# Nanobody mutants against an Activator of Hsp90 ATPase-like protein

The target was the Activator of Hsp90 ATPase-like protein from Stackebrandtia endophytica.

Target sequence: MTRPARHYGTFQPEEAVKPLELVSPRPGILEVRTVWRNQTTTMVTITDPDVHIDIQWADGWADNPASWRYAITNAALHLYRQGEVRICDG

Starting nanobody, numbered sequentially along the chain: QVQLVETGGGLVQAGGSLRLSCAASGNTLSIYFVGWYRQAPGKQRELVAAILSDGSTDYADSVQGRFTISRDNAKNAVYLQMNSLTPEDTAVYFCNALVITTGGRLLLYGYWGQGTQVTVSS

Predicted starting complex, target first:
Amino acid sequence: MTRPARHYGTFQPEEAVKPLELVSPRPGILEVRTVWRNQTTTMVTITDPDVHIDIQWADGWADNPASWRYAITNAALHLYRQGEVRICDG
Amino acid sequence: QVQLVETGGGLVQAGGSLRLSCAASGNTLSIYFVGWYRQAPGKQRELVAAILSDGSTDYADSVQGRFTISRDNAKNAVYLQMNSLTPEDTAVYFCNALVITTGGRLLLYGYWGQGTQVTVSS
């Protein structure tokens, strides 16, 4: 089952600023998360950021322009390398 | 608080040029992406040009070779030079940005700003 496309749907007319969260739910996994319709959702997952950077965009988010998607993952990796990652307590 | 302001729109004859500006007011730690989008009446918004933190650029096929995006870090501003304009370039133009703030927060900013109208007459 395919979710409806939600490219730049996070840019609703009333949203001037949309915070994104960089979290690590476990070692070797980075997620960029946002709030959509009052629920936290993952936009992109980066696996093995220190060795083998594997990037998986979630359905709907993958429809955004490639340059935009690249900028988000680069910003996320930059924050990761600076130690600016929230660790999720499981 | 960062605020993005678009300026430079106007009415121009086909074949003419305009330069749009996207200036950030406030304090940001770094800007990772600035994109110019446009929306014509009855059409969906489309990305026209983008500039990333490493200086690389991206353009829609319809504007490649005619539009140039550039950044002035000293003024915290991004420019879109639009040459060889045609009536098909008529739209409201918006800028948005991906930034990291002083607190290490990742923000998408400026999505539905006021925009600036560009009208190209034949």
């Amino acid at each position: 089952m395919t979710r409806p496309a939600r490219h730049y749907g996070t840019f609703q007319p009333e949203e001037a600023v949309k915070p994104l969260e960089l979290v690590s739910p476990r070692p070797g996994i980075l997620e960029v998360r946002t709030v959509w319709r009052n629920q936290t959702t993952t936009m992109v997952t980066i696996t093995d950021p220190d060795v083998h950077i594997d990037i998986q965009w979630a359905d709907g988010w993958a429809d955004n322009p490639a340059s935009w998607r690249y900028a988000i993952t680069n910003a996320a990796l930059h924050l990761y390398r600076q130690g600016e990652v929230r660790i999720c307590d499981g | 608080q960062v605020q993005l302001v678009e300026t430079g729109g106007g009415l121009v004859q086909a074949g003419g040029s305009l330069r749009l500006s996207c200036a950030a007011s406030g304090n940001t730690l770094s800007i990772y992406f600035v994109g110019w989008y446009r929306q014509a009446p009855g059409k969906q918004r489309e990305l026209v040009a983008a500039i990333l933190s490493d200086g690389s650029t991206d353009y829609a096929d319809s504007v490649q070779g005619r539009f140039t995006i550039s950044r002035d870090n000293a003024k915290n501003a991004v420019y879109l030079q639009m040459n060889s304009l045609t009536p098909e370039d008529t739209a409201v133009y918006f800028c948005n940005a991906l930034v990291i703030t002083t607190g290490g927060r990742l923000l998408l900013y400026g999505y539905w700003g006021q925009g600036t109208q560009v009208t190209v007459s034949s």

All structures and outcomes were computed, not measured, by comparing predicted interfaces.

## 1. p.Leu52Phe

The binder's Leu52, in CDR2, rested against Tyr70 and Ala71 on a target helix. Carrying p.Leu52Phe, the binder was predicted to bind far more weakly than the parent, meaning the best design so far. The mutant could not be placed reliably on the target. The rigid ring may have been too bulky for this spot.

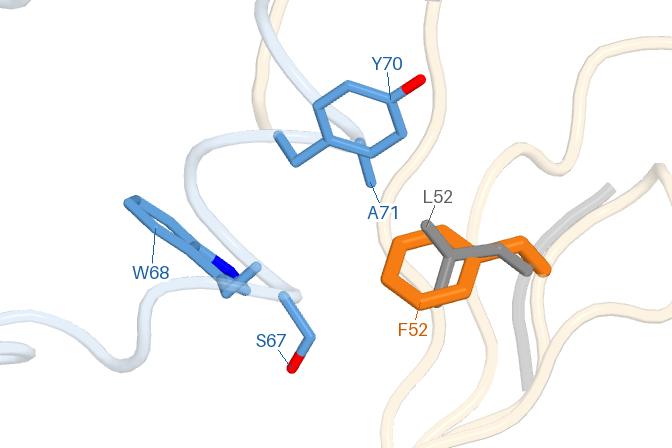
The p.Leu52Phe mutant overlaid on the parent's pose near target Tyr70 and Ala71, with the old side chain gray, the new one orange and target residues blue. Each close-up shows one of several predicted models, with close polar atoms joined by dashes; the discussion ignores those that don't recur across predictions.

## 2. p.Leu106Pro

In CDR3, the binder's Leu106 touched target Leu20 and Leu79 and shared a backbone hydrogen bond with Leu20. The takeaway for p.Leu106Pro was that predicted binding improved, and the mutant became the parent.

Proline lay against target Leu79 and Glu84, without the Leu20 bond. The binder's Arg45 and Trp112 gained hydrogen bonds to the backbone of target Gly9 and Ala16, respectively, while its Tyr32 lost one to target His78. Proline restricts the backbone and may have settled CDR3 into a more favorable arrangement.

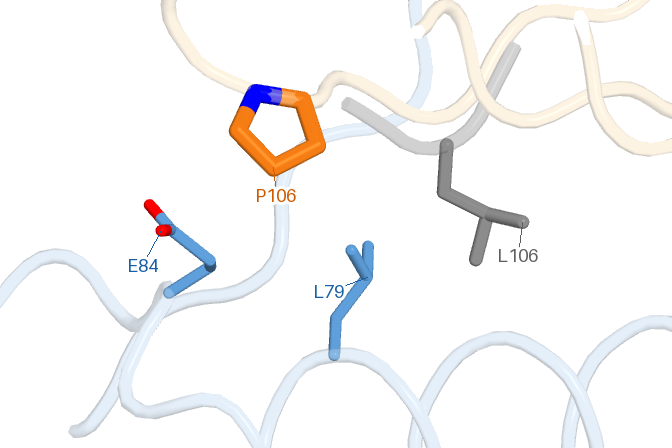
The p.Leu106Pro site beside target Leu79 and Glu84, with the old binder overlaid on the new pose.

## 3. p.Leu98Ile

The binder's Leu98, in CDR3, contacted target Trp68 and Ile72. Relative to the parent, p.Leu98Ile seemed to favor complex formation in the prediction, and it was carried forward. Isoleucine kept both contacts and also reached target Tyr8. Branching closer to the backbone may have suited this hydrophobic patch.

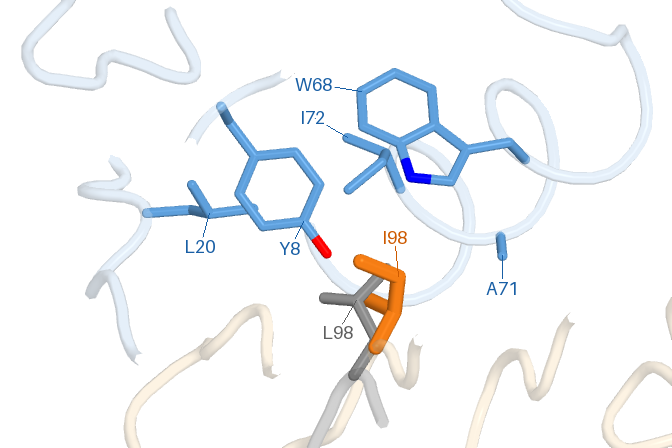
The p.Leu98Ile site among target Tyr8, Trp68 and Ile72.

## 4. p.Phe33His

In CDR1, the binder's Phe33 sat against target Ser67, Trp68 and Ala71. When p.Phe33His was introduced into the parent, predicted binding was greatly weakened. No dependable pose emerged. Histidine's smaller, more polar ring was probably a poor match for this largely nonpolar helix face.

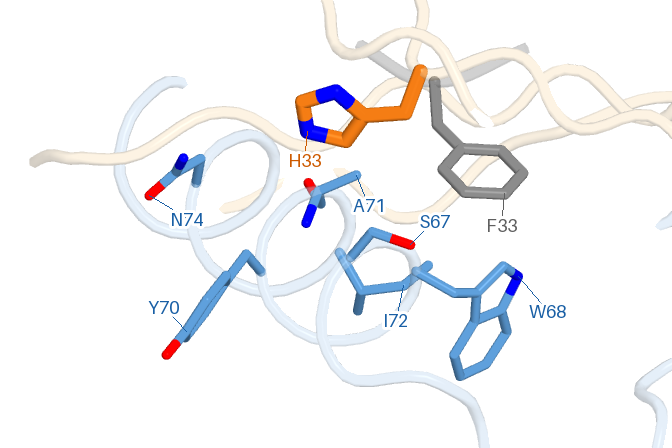
The p.Phe33His mutant overlaid on the parent's pose near target Ser67, Trp68 and Ala71.

## 5. p.Ile98Asn

The binder's Ile98 touched target Tyr8, Trp68 and Ile72. Carrying p.Ile98Asn, the binder was severely impaired in predicted binding, and its position on the target became uncertain. Asparagine is close to isoleucine in size, so the likely cost was burying a polar amide among hydrophobic side chains.

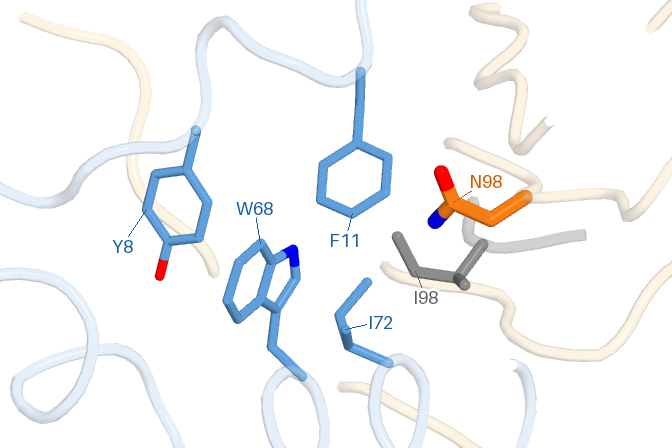
The p.Ile98Asn site with target Tyr8, Trp68 and Ile72.

## 6. p.Tyr32Ile

The binder's Tyr32, in CDR1, lay along target Asn74, Ala75 and His78. The takeaway for p.Tyr32Ile was that predicted binding deteriorated sharply.

Isoleucine only grazed target Ala71 and Ala75. The binder's Ile100 also lost target Ala75 and His78, and its Arg105 lost a salt bridge to target Glu84. New contacts from binder Leu52 to target Tyr70 and from Arg105 to target Arg86 did not compensate. The shorter side chain apparently could not span the helix as the ring had.

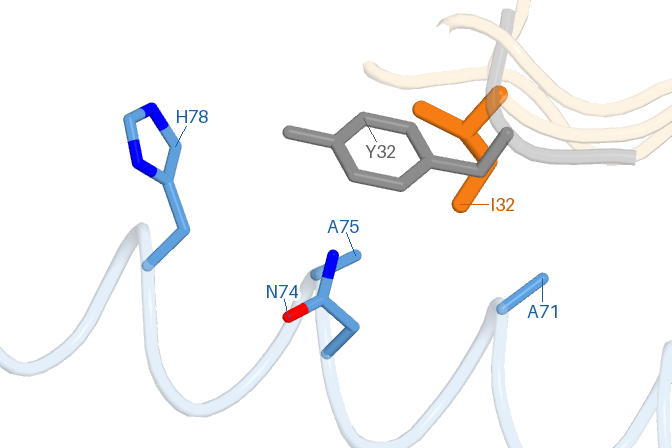
The p.Tyr32Ile site facing target Ala71, Asn74, Ala75 and His78.

## 7. p.Ile100Val

In CDR3, the binder's Ile100 met target Ala75, His78 and Leu79. Relative to the parent, p.Ile100Val seemed to disfavor the modelled complex. Valine retained only Leu79, although the binder's Leu52 picked up target Tyr70. Losing a carbon probably cost reach that mattered in this parent.

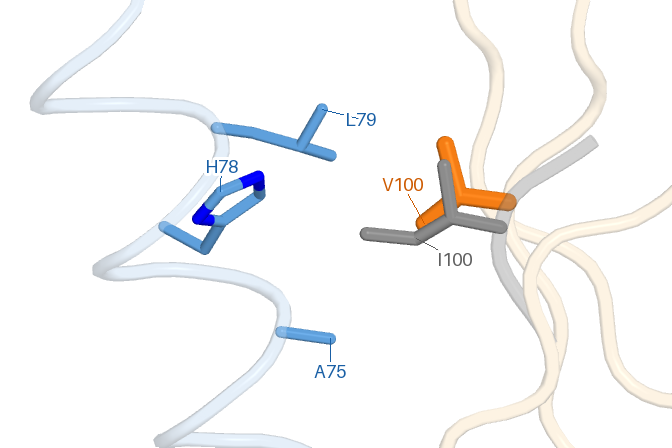
The p.Ile100Val site beside target Ala75, His78 and Leu79.

## 8. p.Tyr111Ile

The binder's Tyr111, at the end of CDR3, leaned on Val17 in a target strand. When p.Tyr111Ile was introduced, predicted binding improved, and this mutant became the parent.

Isoleucine kept the Val17 contact, and the binder's Leu52 gained target Tyr70. That same gain had appeared in mutants 6 and 7, so the contacts did not explain the result. Isoleucine's preference for an extended backbone may have helped beside the strand.

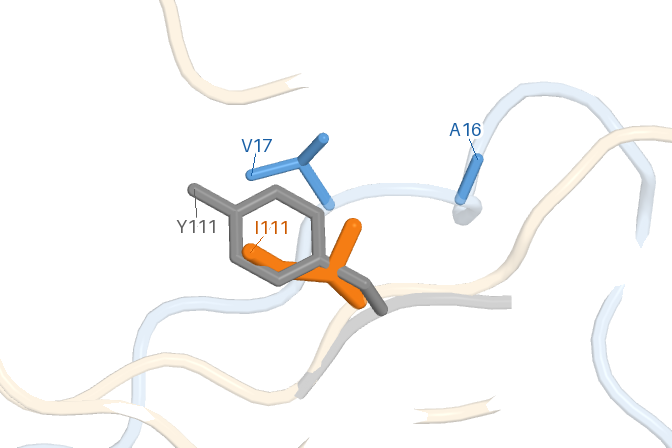
The p.Tyr111Ile site next to target Ala16 and Val17.

## 9. p.Asp58Ser

The binder's Asp58, in CDR2, touched and hydrogen-bonded to target Ser67. Carrying p.Asp58Ser, the binder was essentially unchanged in predicted binding, and the parent was retained. Serine lost the bond and only brushed Ser67. The bond evidently contributed little, perhaps because water could satisfy the same groups.

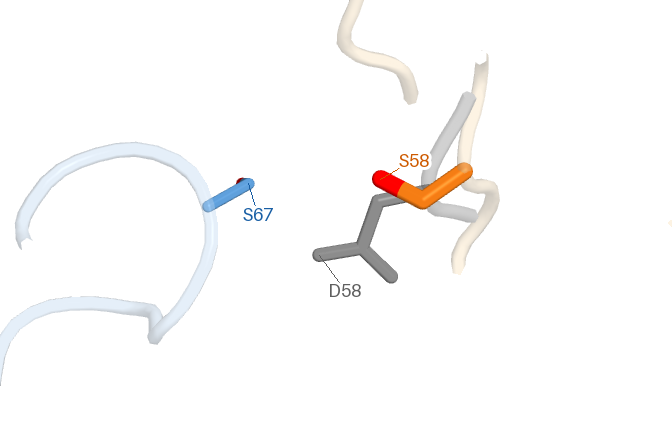
The p.Asp58Ser site opposite target Ser67.

## 10. p.Tyr32Asp

The binder's Tyr32 still covered target Asn74, Ala75 and His78. The takeaway for p.Tyr32Asp was that predicted binding deteriorated.

Aspartate made only faint contact with target Ala71 and Ala75. Elsewhere, binder Leu52 left target Ser67, while binder Asn96 lost its hydrogen bond to target Tyr8 and Trp112 lost its contact there. With both a hydrophobic and a charged replacement falling short, the ring's reach seemed to be what counted.

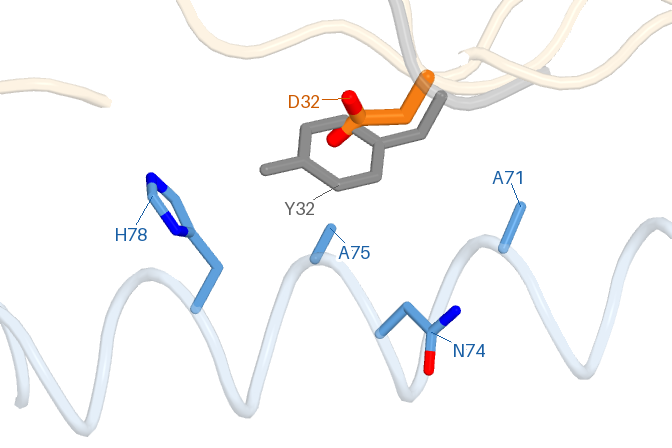
The p.Tyr32Asp site facing target Ala71, Asn74, Ala75 and His78.

## 11. p.Ile100Val

In the parent that now carried p.Tyr111Ile, the binder's Ile100 touched target Ala75 and Leu79. Here p.Ile100Val seemed to leave predicted complex formation unaffected, and it was not adopted. Valine again kept only Leu79. Unlike in mutant 7, there was no contact with target His78 to lose, which may explain the different outcome.

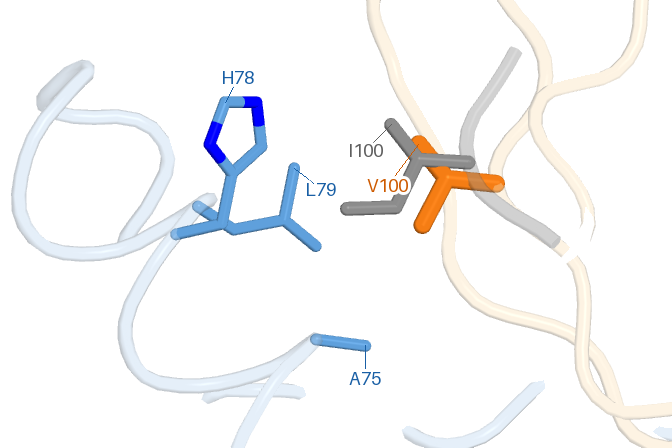
The p.Ile100Val site with target Ala75, His78 and Leu79.

## 12. p.Phe33Asn

The binder's Phe33 remained against target Ser67, Trp68 and Ala71. When p.Phe33Asn was introduced into the parent, binding was predicted to be much weaker. The model found no trustworthy arrangement for the pair. A short amide probably could not replace the ring's broad nonpolar surface.

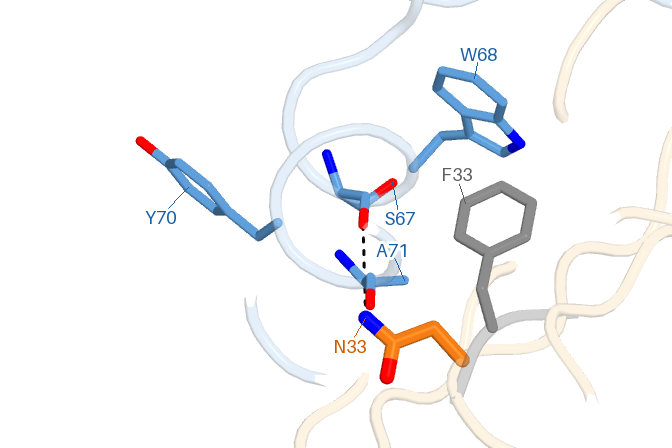
The p.Phe33Asn mutant overlaid on the parent's pose near target Ser67, Trp68, Tyr70 and Ala71.

## 13. p.Phe33Ile

Another mutation replaced the same binder ring beside target Ser67, Trp68 and Ala71. Carrying p.Phe33Ile, the binder was heavily impaired in predicted binding and again lacked a well-defined pose. Hydrophobicity alone was therefore not enough. Together with histidine and asparagine, this suggested a need for a large, flat, nonpolar side chain.

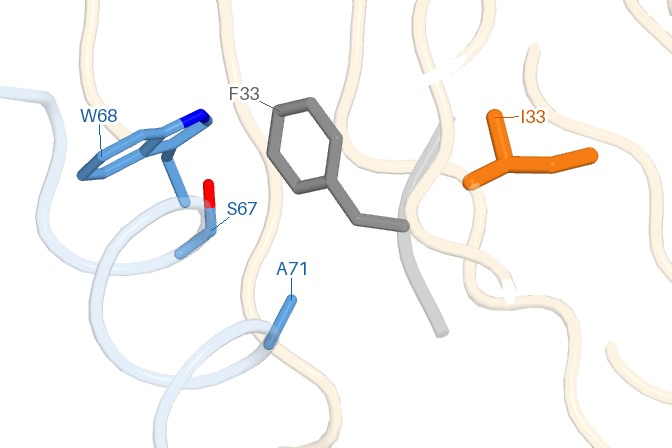
The p.Phe33Ile mutant overlaid on the parent's pose near target Ser67, Trp68 and Ala71.

## 14. p.Pro106Trp

The binder's Pro106 touched only target Glu84 in this parent. The takeaway for p.Pro106Trp was that predicted binding declined. Tryptophan reached target His78 and Leu79 as well as Glu84, but the binder's Asn96 lost its hydrogen bond to target Tyr8. Proline had now outperformed two larger residues, suggesting that loop shape mattered more here than added contact.

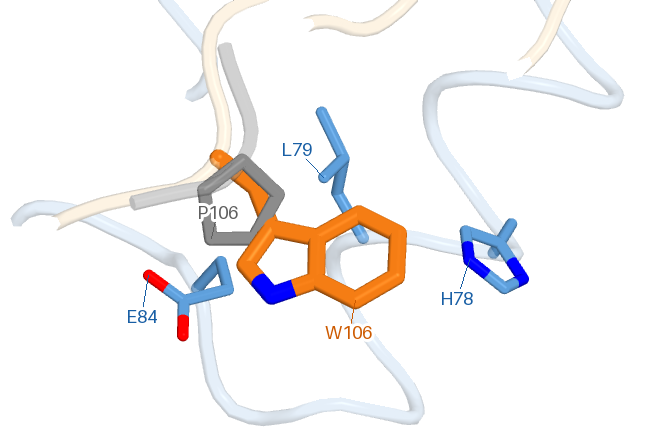
The p.Pro106Trp site with target His78, Leu79 and Glu84.

## 15. p.Tyr109Asn

In CDR3, the binder's Tyr109 stretched across target Val17, Lys18 and Pro19. Relative to the parent, p.Tyr109Asn seemed to strongly disfavor the modelled complex, and no binding position could be assigned with confidence. Asparagine was probably too small and polar to cover this strand as the ring had.

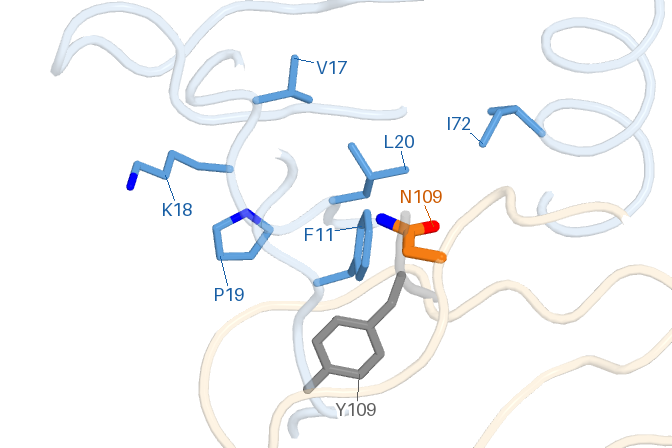
The p.Tyr109Asn site near target Val17, Lys18 and Pro19.

## 16. p.Leu108Thr

The binder's Leu108, in CDR3, contacted target Leu20 and Ala75 and formed a backbone hydrogen bond with Leu20. When p.Leu108Thr was introduced, predicted binding was greatly weakened.

The pose shifted, putting threonine against target Val17 and Lys18. Binder Leu107 took over the Leu20 bond and contact, and Pro106 met target Pro19. Binder Leu52, Asn96 and Ile100 lost their links to target Ser67, Tyr8 and Ala75, respectively. Leucine had probably anchored CDR3 between strand and helix, and without it the loop slipped.

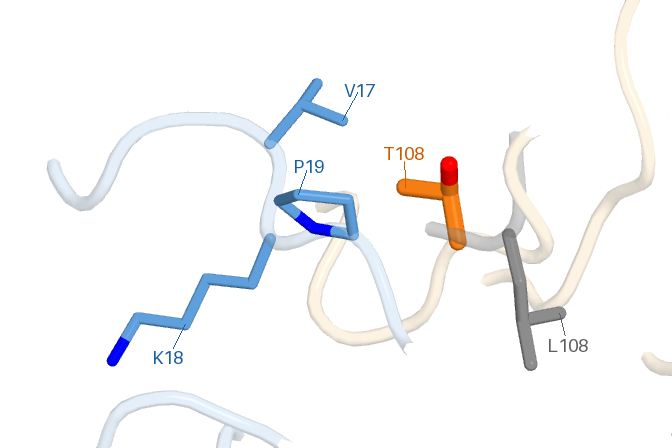
The p.Leu108Thr site by target Val17, Lys18 and Pro19, with the old binder overlaid on the new pose.

## 17. p.Ile98Val

The binder's Ile98 contacted target Trp68 and Ile72 in this parent. Carrying p.Ile98Val, the binder was about unchanged in predicted binding, so isoleucine stayed. Valine held Ile72 but lost Trp68. Given the leucine and asparagine results, a nonpolar side chain branched near the backbone seemed more important than that one contact.

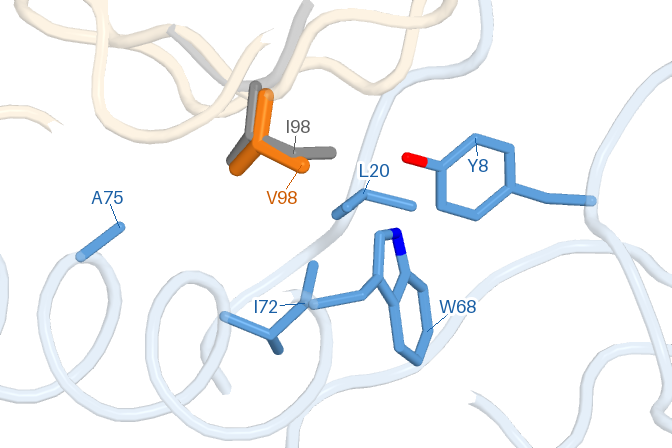
The p.Ile98Val site with target Trp68 and Ile72.

## The best design and what the target wants

The best design was mutant 8, carrying p.Leu98Ile/p.Leu106Pro/p.Tyr111Ile. It was predicted to bind far better than the starting nanobody, with a confidently modelled interface.

Final sequence: QVQLVETGGGLVQAGGSLRLSCAASGNTLSIYFVGWYRQAPGKQRELVAAILSDGSTDYADSVQGRFTISRDNAKNAVYLQMNSLTPEDTAVYFCNAIVITTGGRPLLYGIWGQGTQVTVSS

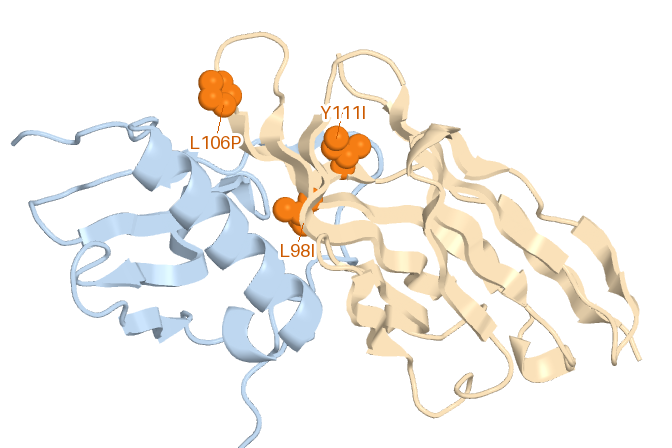
The final complex, with the target pale blue, the binder pale orange and the side chains changed from the start as orange spheres.

Along the target helix from Ser67 to Leu79, the predictions favored the binder's aromatic Tyr32 and Phe33, leucine over phenylalanine at 52, and isoleucine or valine at 98. Binder position 100 accepted valine in only one of two parents, making isoleucine the safer choice. The hydrogen bond from binder Asp58 appeared dispensable.

Along the target strand, the modelled CDR3 paired backbone to backbone, with binder Leu108, Gly110 and the adjoining Trp112 bonded to target Leu20, Lys18 and Ala16. The predictions favored proline at binder position 106, a hydrophobic anchor at 108, a broad ring at 109 and isoleucine at 111. They argued against smaller side chains at 32 and 33, polar replacements at 33, 98, 108 and 109, and extra bulk at 52 and 106.